# Side-chain preferences of a minibinder for a hydrogenase accessory protein

The target is a hydrogenase accessory protein from an unclassified Sinorhizobium.

Target sequence: MPSAVVRALSERVRLPVVDETNIDVFLASTTGEPVNAVLFFTGDPSQRPEVDDVAVILPELLRLFRGRLRGAVVRRTAEDKLKTRFNVVVMPSLVVTWRDQLVGVLGNVRDWSEYIEKIGACLAPDAPVVVPSGGPQVVMPVPAGEIVR

Starting binder sequence: DKEKIKRMIEELIEYAYFAIKFILEILPEEKEEGEIDEEEEERYIGLLMRIKKYFRRSIEKYLRELENQ

Co-folded model of the target and the binder:
């Protein structure tokens, strides 16, 4: 059962809840939507009550990056199915994507300045794509001479 | 640059305000739907105290950066 703070993210803040059936639609984004997203993997609150520390900052991170970042909460029952795809080793974690591609993972609870700075770096146009664990090791960075317009 | 750092400090002040407000709005609703036992109340008090710690650490970082400008 998610904590009251985590439930408020979907119930009060109205963040979408994603699982294996809808996550690719969410990540694909449509015209006018930001191409970057942050996915919140919450974990088991009975084992990691500090999940609430991340939950309380997430709406403010989305406000800071408004127009550049969309947010979603990963449904608890889908976390094990999705964690390998997004290279999530510990929970709670914030995962930053560019469309369906992994850009970065911020595991565990962090100071607020660290969230702001690391997520901001993930939104840079030249941020490298990270290969998910368990797959072939293929790094596909944007070449320096190919500036995305 | 000094103006960018000042804006980040202002953002952190808003974060602290809204994070505390978010928790306090949730806490009364949880209590109305059922009793909050002493252990659960202590967890929310602990969360509020950690918000103070996160805020202070981040502010101290930016104040040091401002001093070094």
């Amino acid at each position: 059962m998610p904590s009251a703070v985590v439930r408020a993210l979907s119930e009060r803040v109205r963040l979408p809840v994603v699982d294996e059936t809808n996550i690719d639609v969410f990540l694909a984004s449509t015209t006018g939507e930001p191409v970057n997203a942050v996915l919140f993997f919450t974990g088991d609150p009975s084992q990691r009550p500090e999940v609430d520390d991340v939950a309380v900052i997430l709406p403010e991170l989305l406000r800071l990056f408004r127009g550049r970042l969309r947010g979603a909460v990963v449904r608890r029952t889908a976390e094990d199915k999705l964690k390998t795809r997004f290279n999530v080793v510990v929970m709670p974690s914030l995962v930053v994507t560019w469309r369906d591609q992994l850009v970065g993972v911020l595991g565990n609870v962090r100071d607020w300045s660290e969230y702001i700075e690391k997520i901001g770096a993930c939104l840079a146009p030249d941020a490298p794509v990270v290969v998910p664990s368990g797959g072939p090791q293929v790094v596909m960075p944007v070449p320096a001479g190919e500036i995305v317009r | 640059d000094k103006e960018k750092i000042k804006r980040m400090i202002e953002e952190l002040i808003e974060y602290a305000y809204f994070a505390i407000k978010f928790i306090l709005e949730i806490l009364p609703e949880e209590k109305e739907e059922g009793e909050i036992d002493e252990e659960e109340e202590e967890r929310y008090i602990g969360l509020l105290m950690r918000i103070k710690k996160y805020f202070r650490r981040s502010i101290e970082k930016y104040l040091r950066e401002l001093e070094n400008q």

All structures here are computed, and so is every judgement that a change strengthens, weakens or maintains binding.

## The two binder helices

The first variant, R43G with S58E, is predicted to be strongly deleterious. In the starting design, both residues lie on the binder's second helix: R43 grazes target D52, and S58 hydrogen-bonds to the backbone of target W112 and S113. The variant cannot be placed reliably on the target. Glutamate may be too long and too acidic for the serine's site, and glycine may loosen the helix, but their effects cannot be separated. The starting design remains the incumbent, the design against which each new variant is compared.

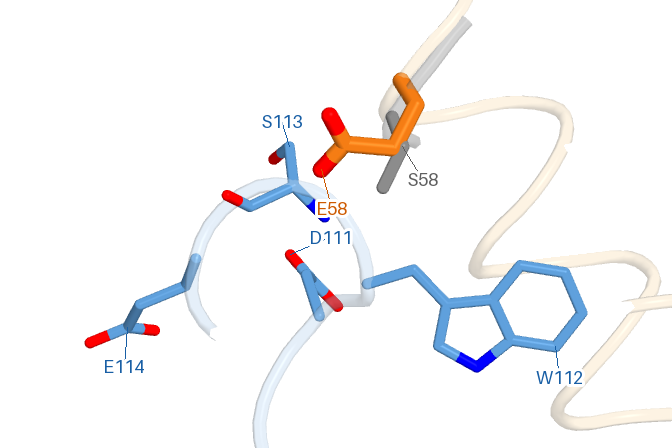
S58E near target D111, W112, S113 and E114, with the variant overlaid on the earlier pose; the old side chain is gray, the new one orange and target residues blue. Here and below, any dashes link polar atoms that lie close in one sampled model; only those that persist from model to model count as bonds in the text.

Combining F22I with R50L is also predicted to be very harmful, and no dependable binding mode emerges. Binder F22, on the first helix, rests against target A8, L9, V13 and V56, while R50, on the second, forms a salt bridge with target D53. Isoleucine may underfill the hydrophobic patch, and leucine cannot pair with a charge. Either could be responsible.

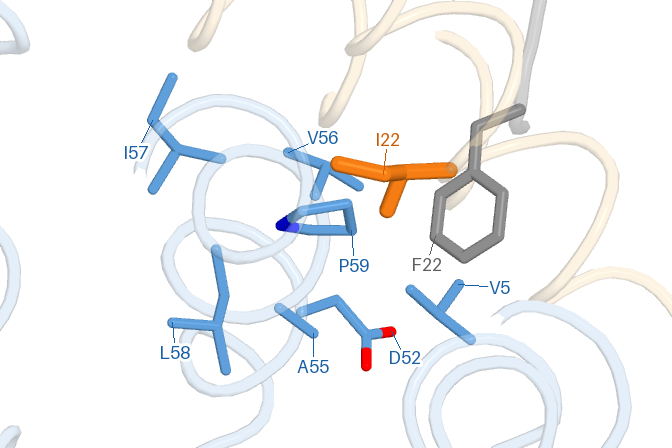
F22I among target V5, A55, V56 and I57, with the variant overlaid on the earlier pose.

For I51A with F55M, the prediction is again severely deleterious, and the binder's placement becomes uncertain. In the incumbent, I51 leans from the second helix onto target V56, a contact alanine is probably too short to keep. F55 has no consistent partner on the target, though its ring may support the binder's own fold.

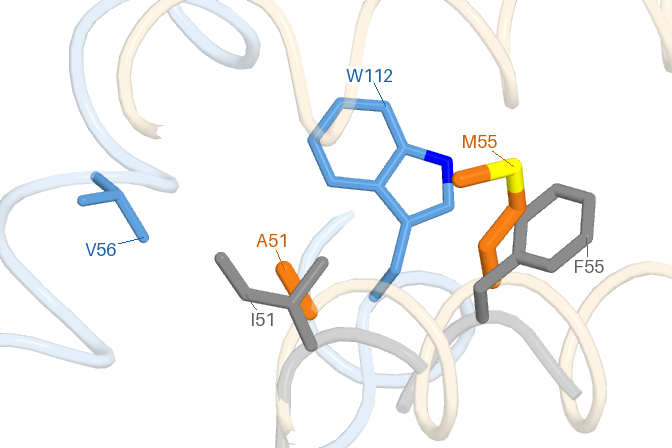
I51A and F55M beside target V56 and W112.

On its own, L47A is predicted to be harmful. The leucine, one turn before I51, covers target D52, D53 and V56, whereas alanine only brushes D53. This edge of the site appears to need a nonpolar side chain with some reach.

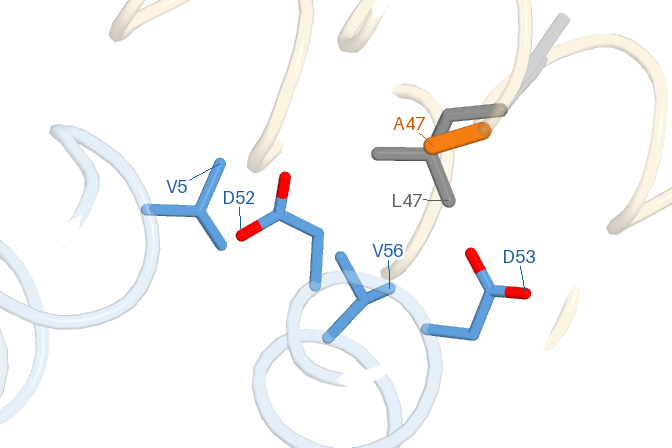
L47A facing target V5, D52, D53 and V56.

## Around target E60, W112 and E117

The pair E14D and Y62F is predicted to be neutral. On the first helix, the shorter aspartate gives up the salt bridge of E14 to target R63 and only skims target E60. Phenylalanine, late in the second helix, lies against target S113 as tyrosine does, while binder S58 loses its bond to the W112 backbone. Neither the salt bridge nor the tyrosine hydroxyl seems essential. The incumbent stays.

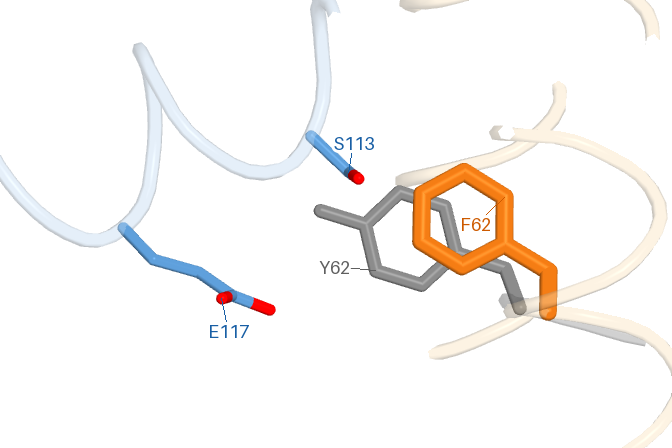
Y62F next to target S113 and E117.

The substitution K61L is predicted to be beneficial, and this variant becomes the incumbent. Lysine, on the second helix, forms a salt bridge with target E117; leucine makes no lasting target contact. Elsewhere, binder I26 trades target A4 for R12, binder Y44 gains a hydrogen bond to the A4 backbone, and binder E11 and Y15 lose contact with target L64 and I57, respectively. These changes do not clearly explain the gain. An exposed salt bridge may be worth little, and leucine may stabilize the helix.

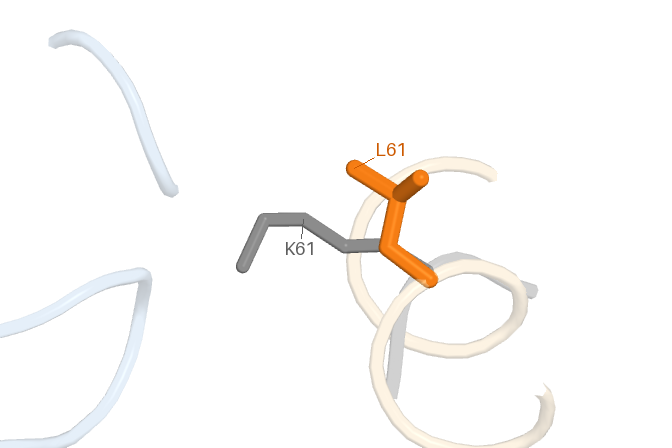
K61L, with the old binder overlaid on the new pose and no target residue near enough to be drawn.

Introducing F18K and A19G into the first helix is predicted to be deleterious. Lysine lies against target E60, as phenylalanine does, but also brings its positive charge close to target R63. Glycine, like alanine, is at the fringe of target V56 and E60, and binder S58 loses a hydrogen bond to target D111. Charge repulsion and a more flexible helix are both possible causes.

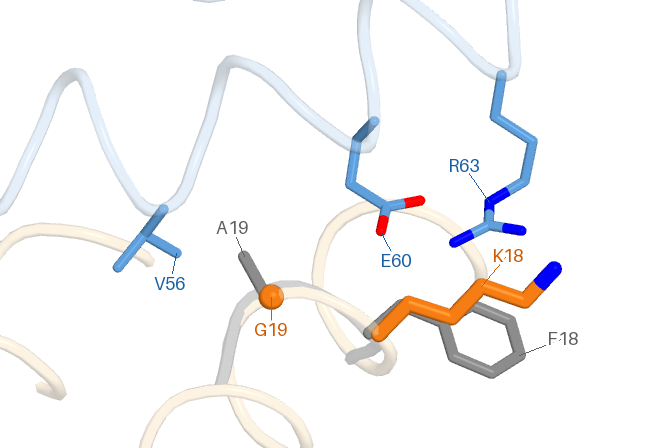
F18K and A19G opposite target V56, E60 and R63.

Together, Y15I and Y62W are predicted to be helpful, and both pass into the new incumbent. Binder Y15 contacts target E60, L64 and W112; isoleucine keeps E60 and W112 and exchanges L64 for I57. Y62 has no stable target contact in the preceding incumbent, whereas tryptophan hydrogen-bonds to target S113. Binder M8 also reaches target I116, and binder E11 engages target R63 and L64, although the bond from S58 to D111 is lost. A compact hydrophobe may seat the first helix better while the indole secures the second, but neither substitution is tested alone.

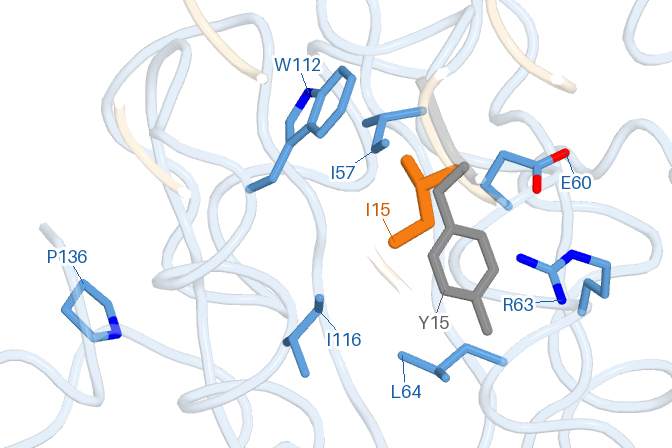
Y15I amid target I57, E60, L64 and W112.

## The side facing target D53 and A4

R50M is predicted to be deleterious. The arginine's salt bridge with target D53 gives way to a glancing contact from methionine. Binder M8 and I15 gain contacts, but the E11 salt bridge and the bond from S58 to the target S113 backbone disappear. With the earlier variant containing R50L, this suggests that position 50 needs its positive charge.

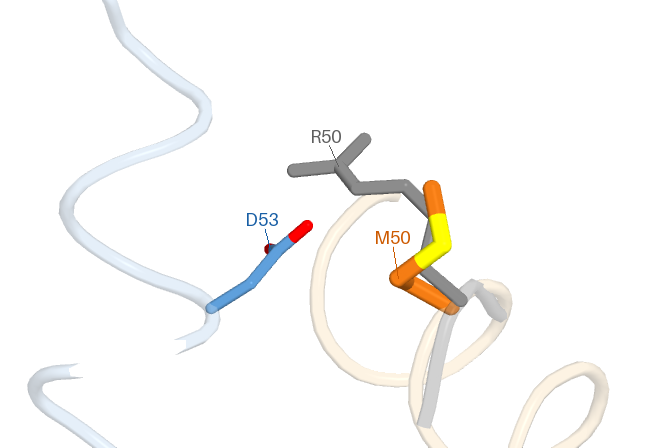
R50M beside target D53.

A large harmful effect is predicted for E40P. The glutamate, early in the second helix, only just reaches target A4, and proline makes no regular contact. Binder M8, E11 and I26 lose their interactions with target I116, R63 and R12, respectively. Proline may distort the helix and so disturb distant contacts.

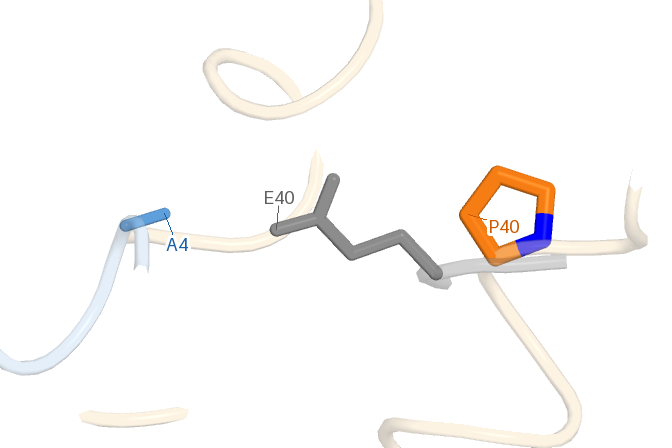
E40P near target A4.

The more conservative E40D is likewise predicted to be strongly deleterious. Aspartate also loses the faint contact with target A4, while binder M8 leaves target I116 and binder E11 leaves target R63 and L64. So slight a contact at position 40 explains neither result. Both replacements favor a helix less than glutamate does, so the position may matter chiefly for the binder's shape.

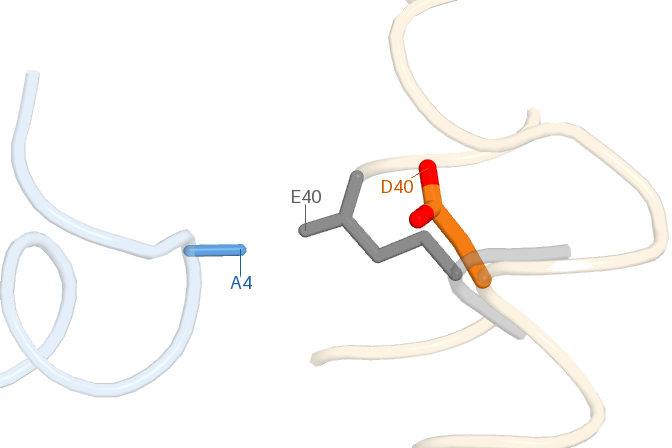
E40D near target A4.

## Beside the target loop from V109 to D111

Y54H is predicted to be harmful. Tyrosine, midway along the second helix, hydrogen-bonds to target D53 and lies against D53, V109 and W112. Histidine retains all of this except the contact with V109, which suggests a cost from the smaller ring's reduced coverage.

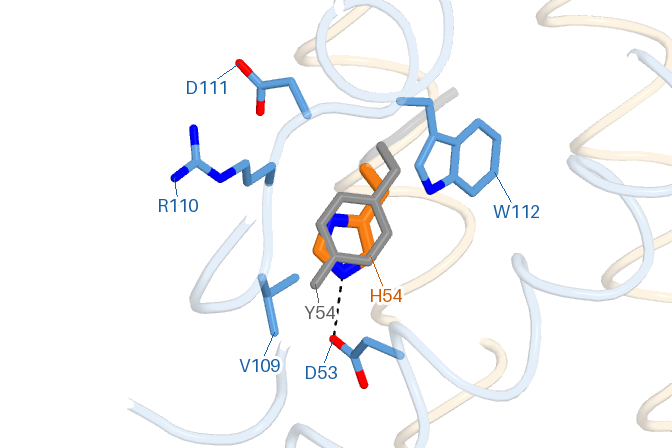
Y54H among target D53, V109, D111 and W112.

When Y54D is paired with E11M, the result is predicted to be neutral, and the incumbent is retained. Aspartate keeps contact with target W112, but loses V109 and replaces the hydrogen bond to D53 with an approach of like charges. On the first helix, methionine surrenders the salt bridge to target R63, keeps L64 and adds I116. Binder M8 also gains target S113 and E117. New packing may offset a loss at position 54, so this result does not show that aspartate alone is harmless.

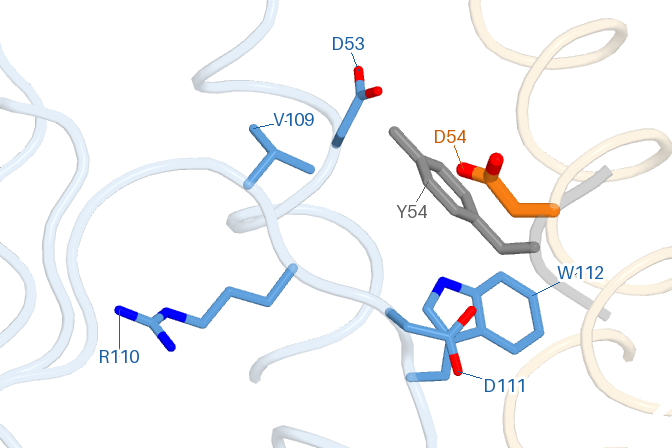
Y54D among target D53, V109, D111 and W112.

## The first helix and the interface rim

The prediction for I26R is strongly deleterious. Binder I26 nestles against V5, A8 and R12 on the target's N-terminal helix, and with arginine no credible arrangement of the complex is found. A long cation probably suits neither the nonpolar surface nor the neighboring target arginine.

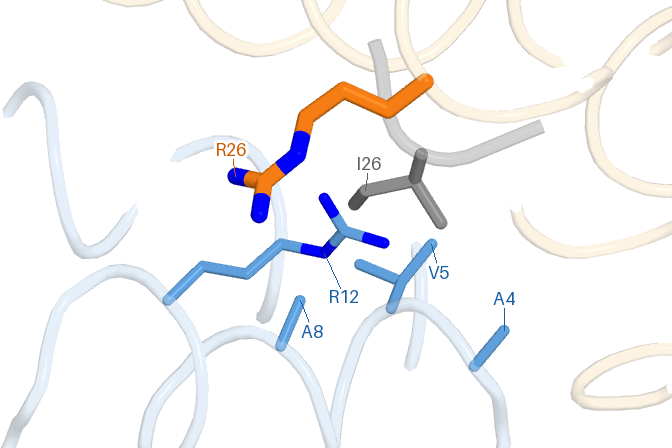
I26R by target A4, V5, A8 and R12, with the variant overlaid on the earlier pose.

L12A with F18K is predicted to be beneficial, and the variant takes over as incumbent. Both substitutions reduce direct contact: alanine only grazes target W112, which leucine touches firmly, and lysine largely withdraws from target E60. Binder M8 and E11 lose contacts too. On the second helix, however, I51 gains target D53 and I57, and Y54 gains D111. Less bulk on the first helix may let the second settle closer. Since F18K also occurs in the variant with A19G, which is predicted to be harmful, its effect may depend on context, or its partners may decide both outcomes.

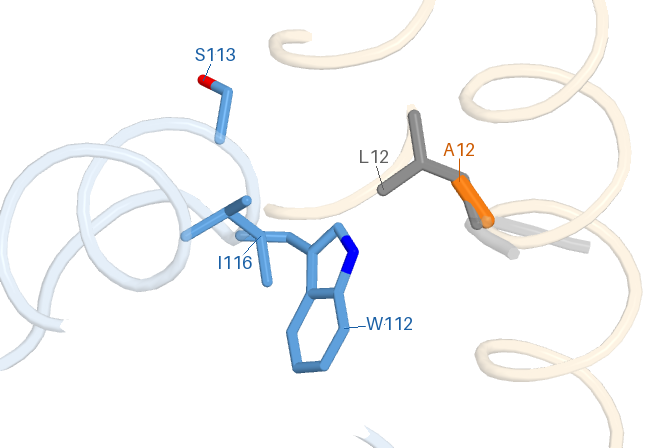
L12A beside target W112, S113 and I116.

Y17I with R43Y is predicted to be harmless but offers no gain, so neither is adopted. Position 17, on the first helix, stays clear of the target with either residue. Binder R43 makes no persistent contact in the incumbent, whereas tyrosine hydrogen-bonds to target D52. Binder L47 meanwhile loses target V56, which may cancel any benefit.

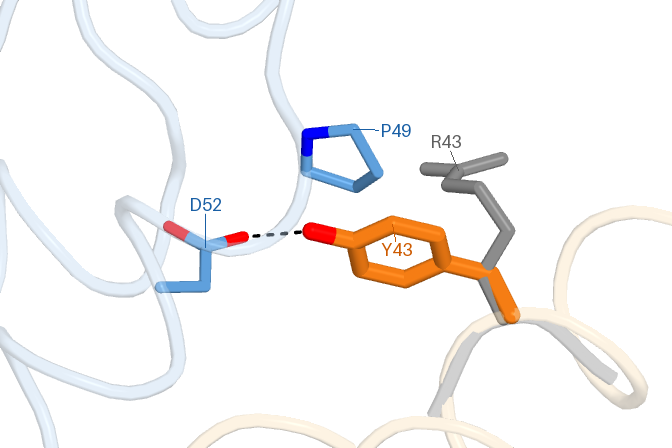
R43Y next to target P49 and D52.

## The complete interface

The best design carries L12A, Y15I, F18K, K61L and Y62W. It is predicted to bind much better than the starting design, and its interface is modelled with confidence.

Final binder sequence: DKEKIKRMIEEAIEIAYKAIKFILEILPEEKEEGEIDEEEEERYIGLLMRIKKYFRRSIELWLRELENQ

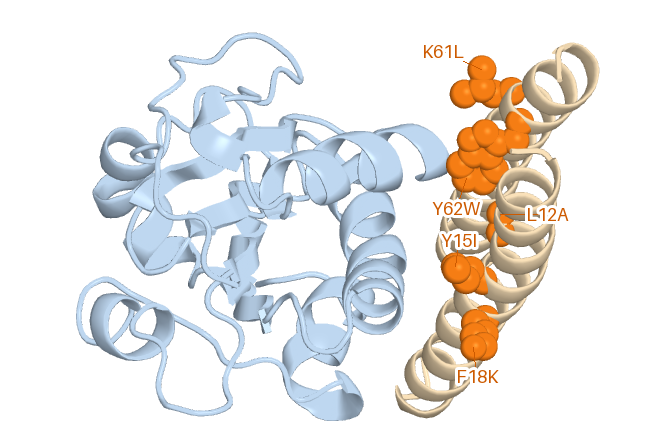
The final complex, with the target in pale blue, the binder in pale orange and the side chains that differ from the start as orange spheres.

The predictions favor hydrophobic coverage of the target's N-terminal helix and V56, supplied by binder F22, I23, I26, L47 and I51. Target D53 is best met by a cation at binder position 50 and by tyrosine rather than histidine at 54. Around target W112 and S113, the favored design has a compact hydrophobe at 15, aromatic rings at 55 and 62, and a small hydrogen-bonding serine at 58, although none of these is tested in isolation. Binder E29, E30 and R57, never varied, pair with target R12, R7 and D111, respectively.

The predictions argue against shortening L47, putting arginine at 26, removing the charge at 50, or replacing E40 with proline or aspartate. Peripheral salt bridges to target R63 and E117 appear dispensable, and an added hydrogen bond at the rim need not help. Keeping the central packing intact and the helices well formed appears to matter more than adding contacts at the edges.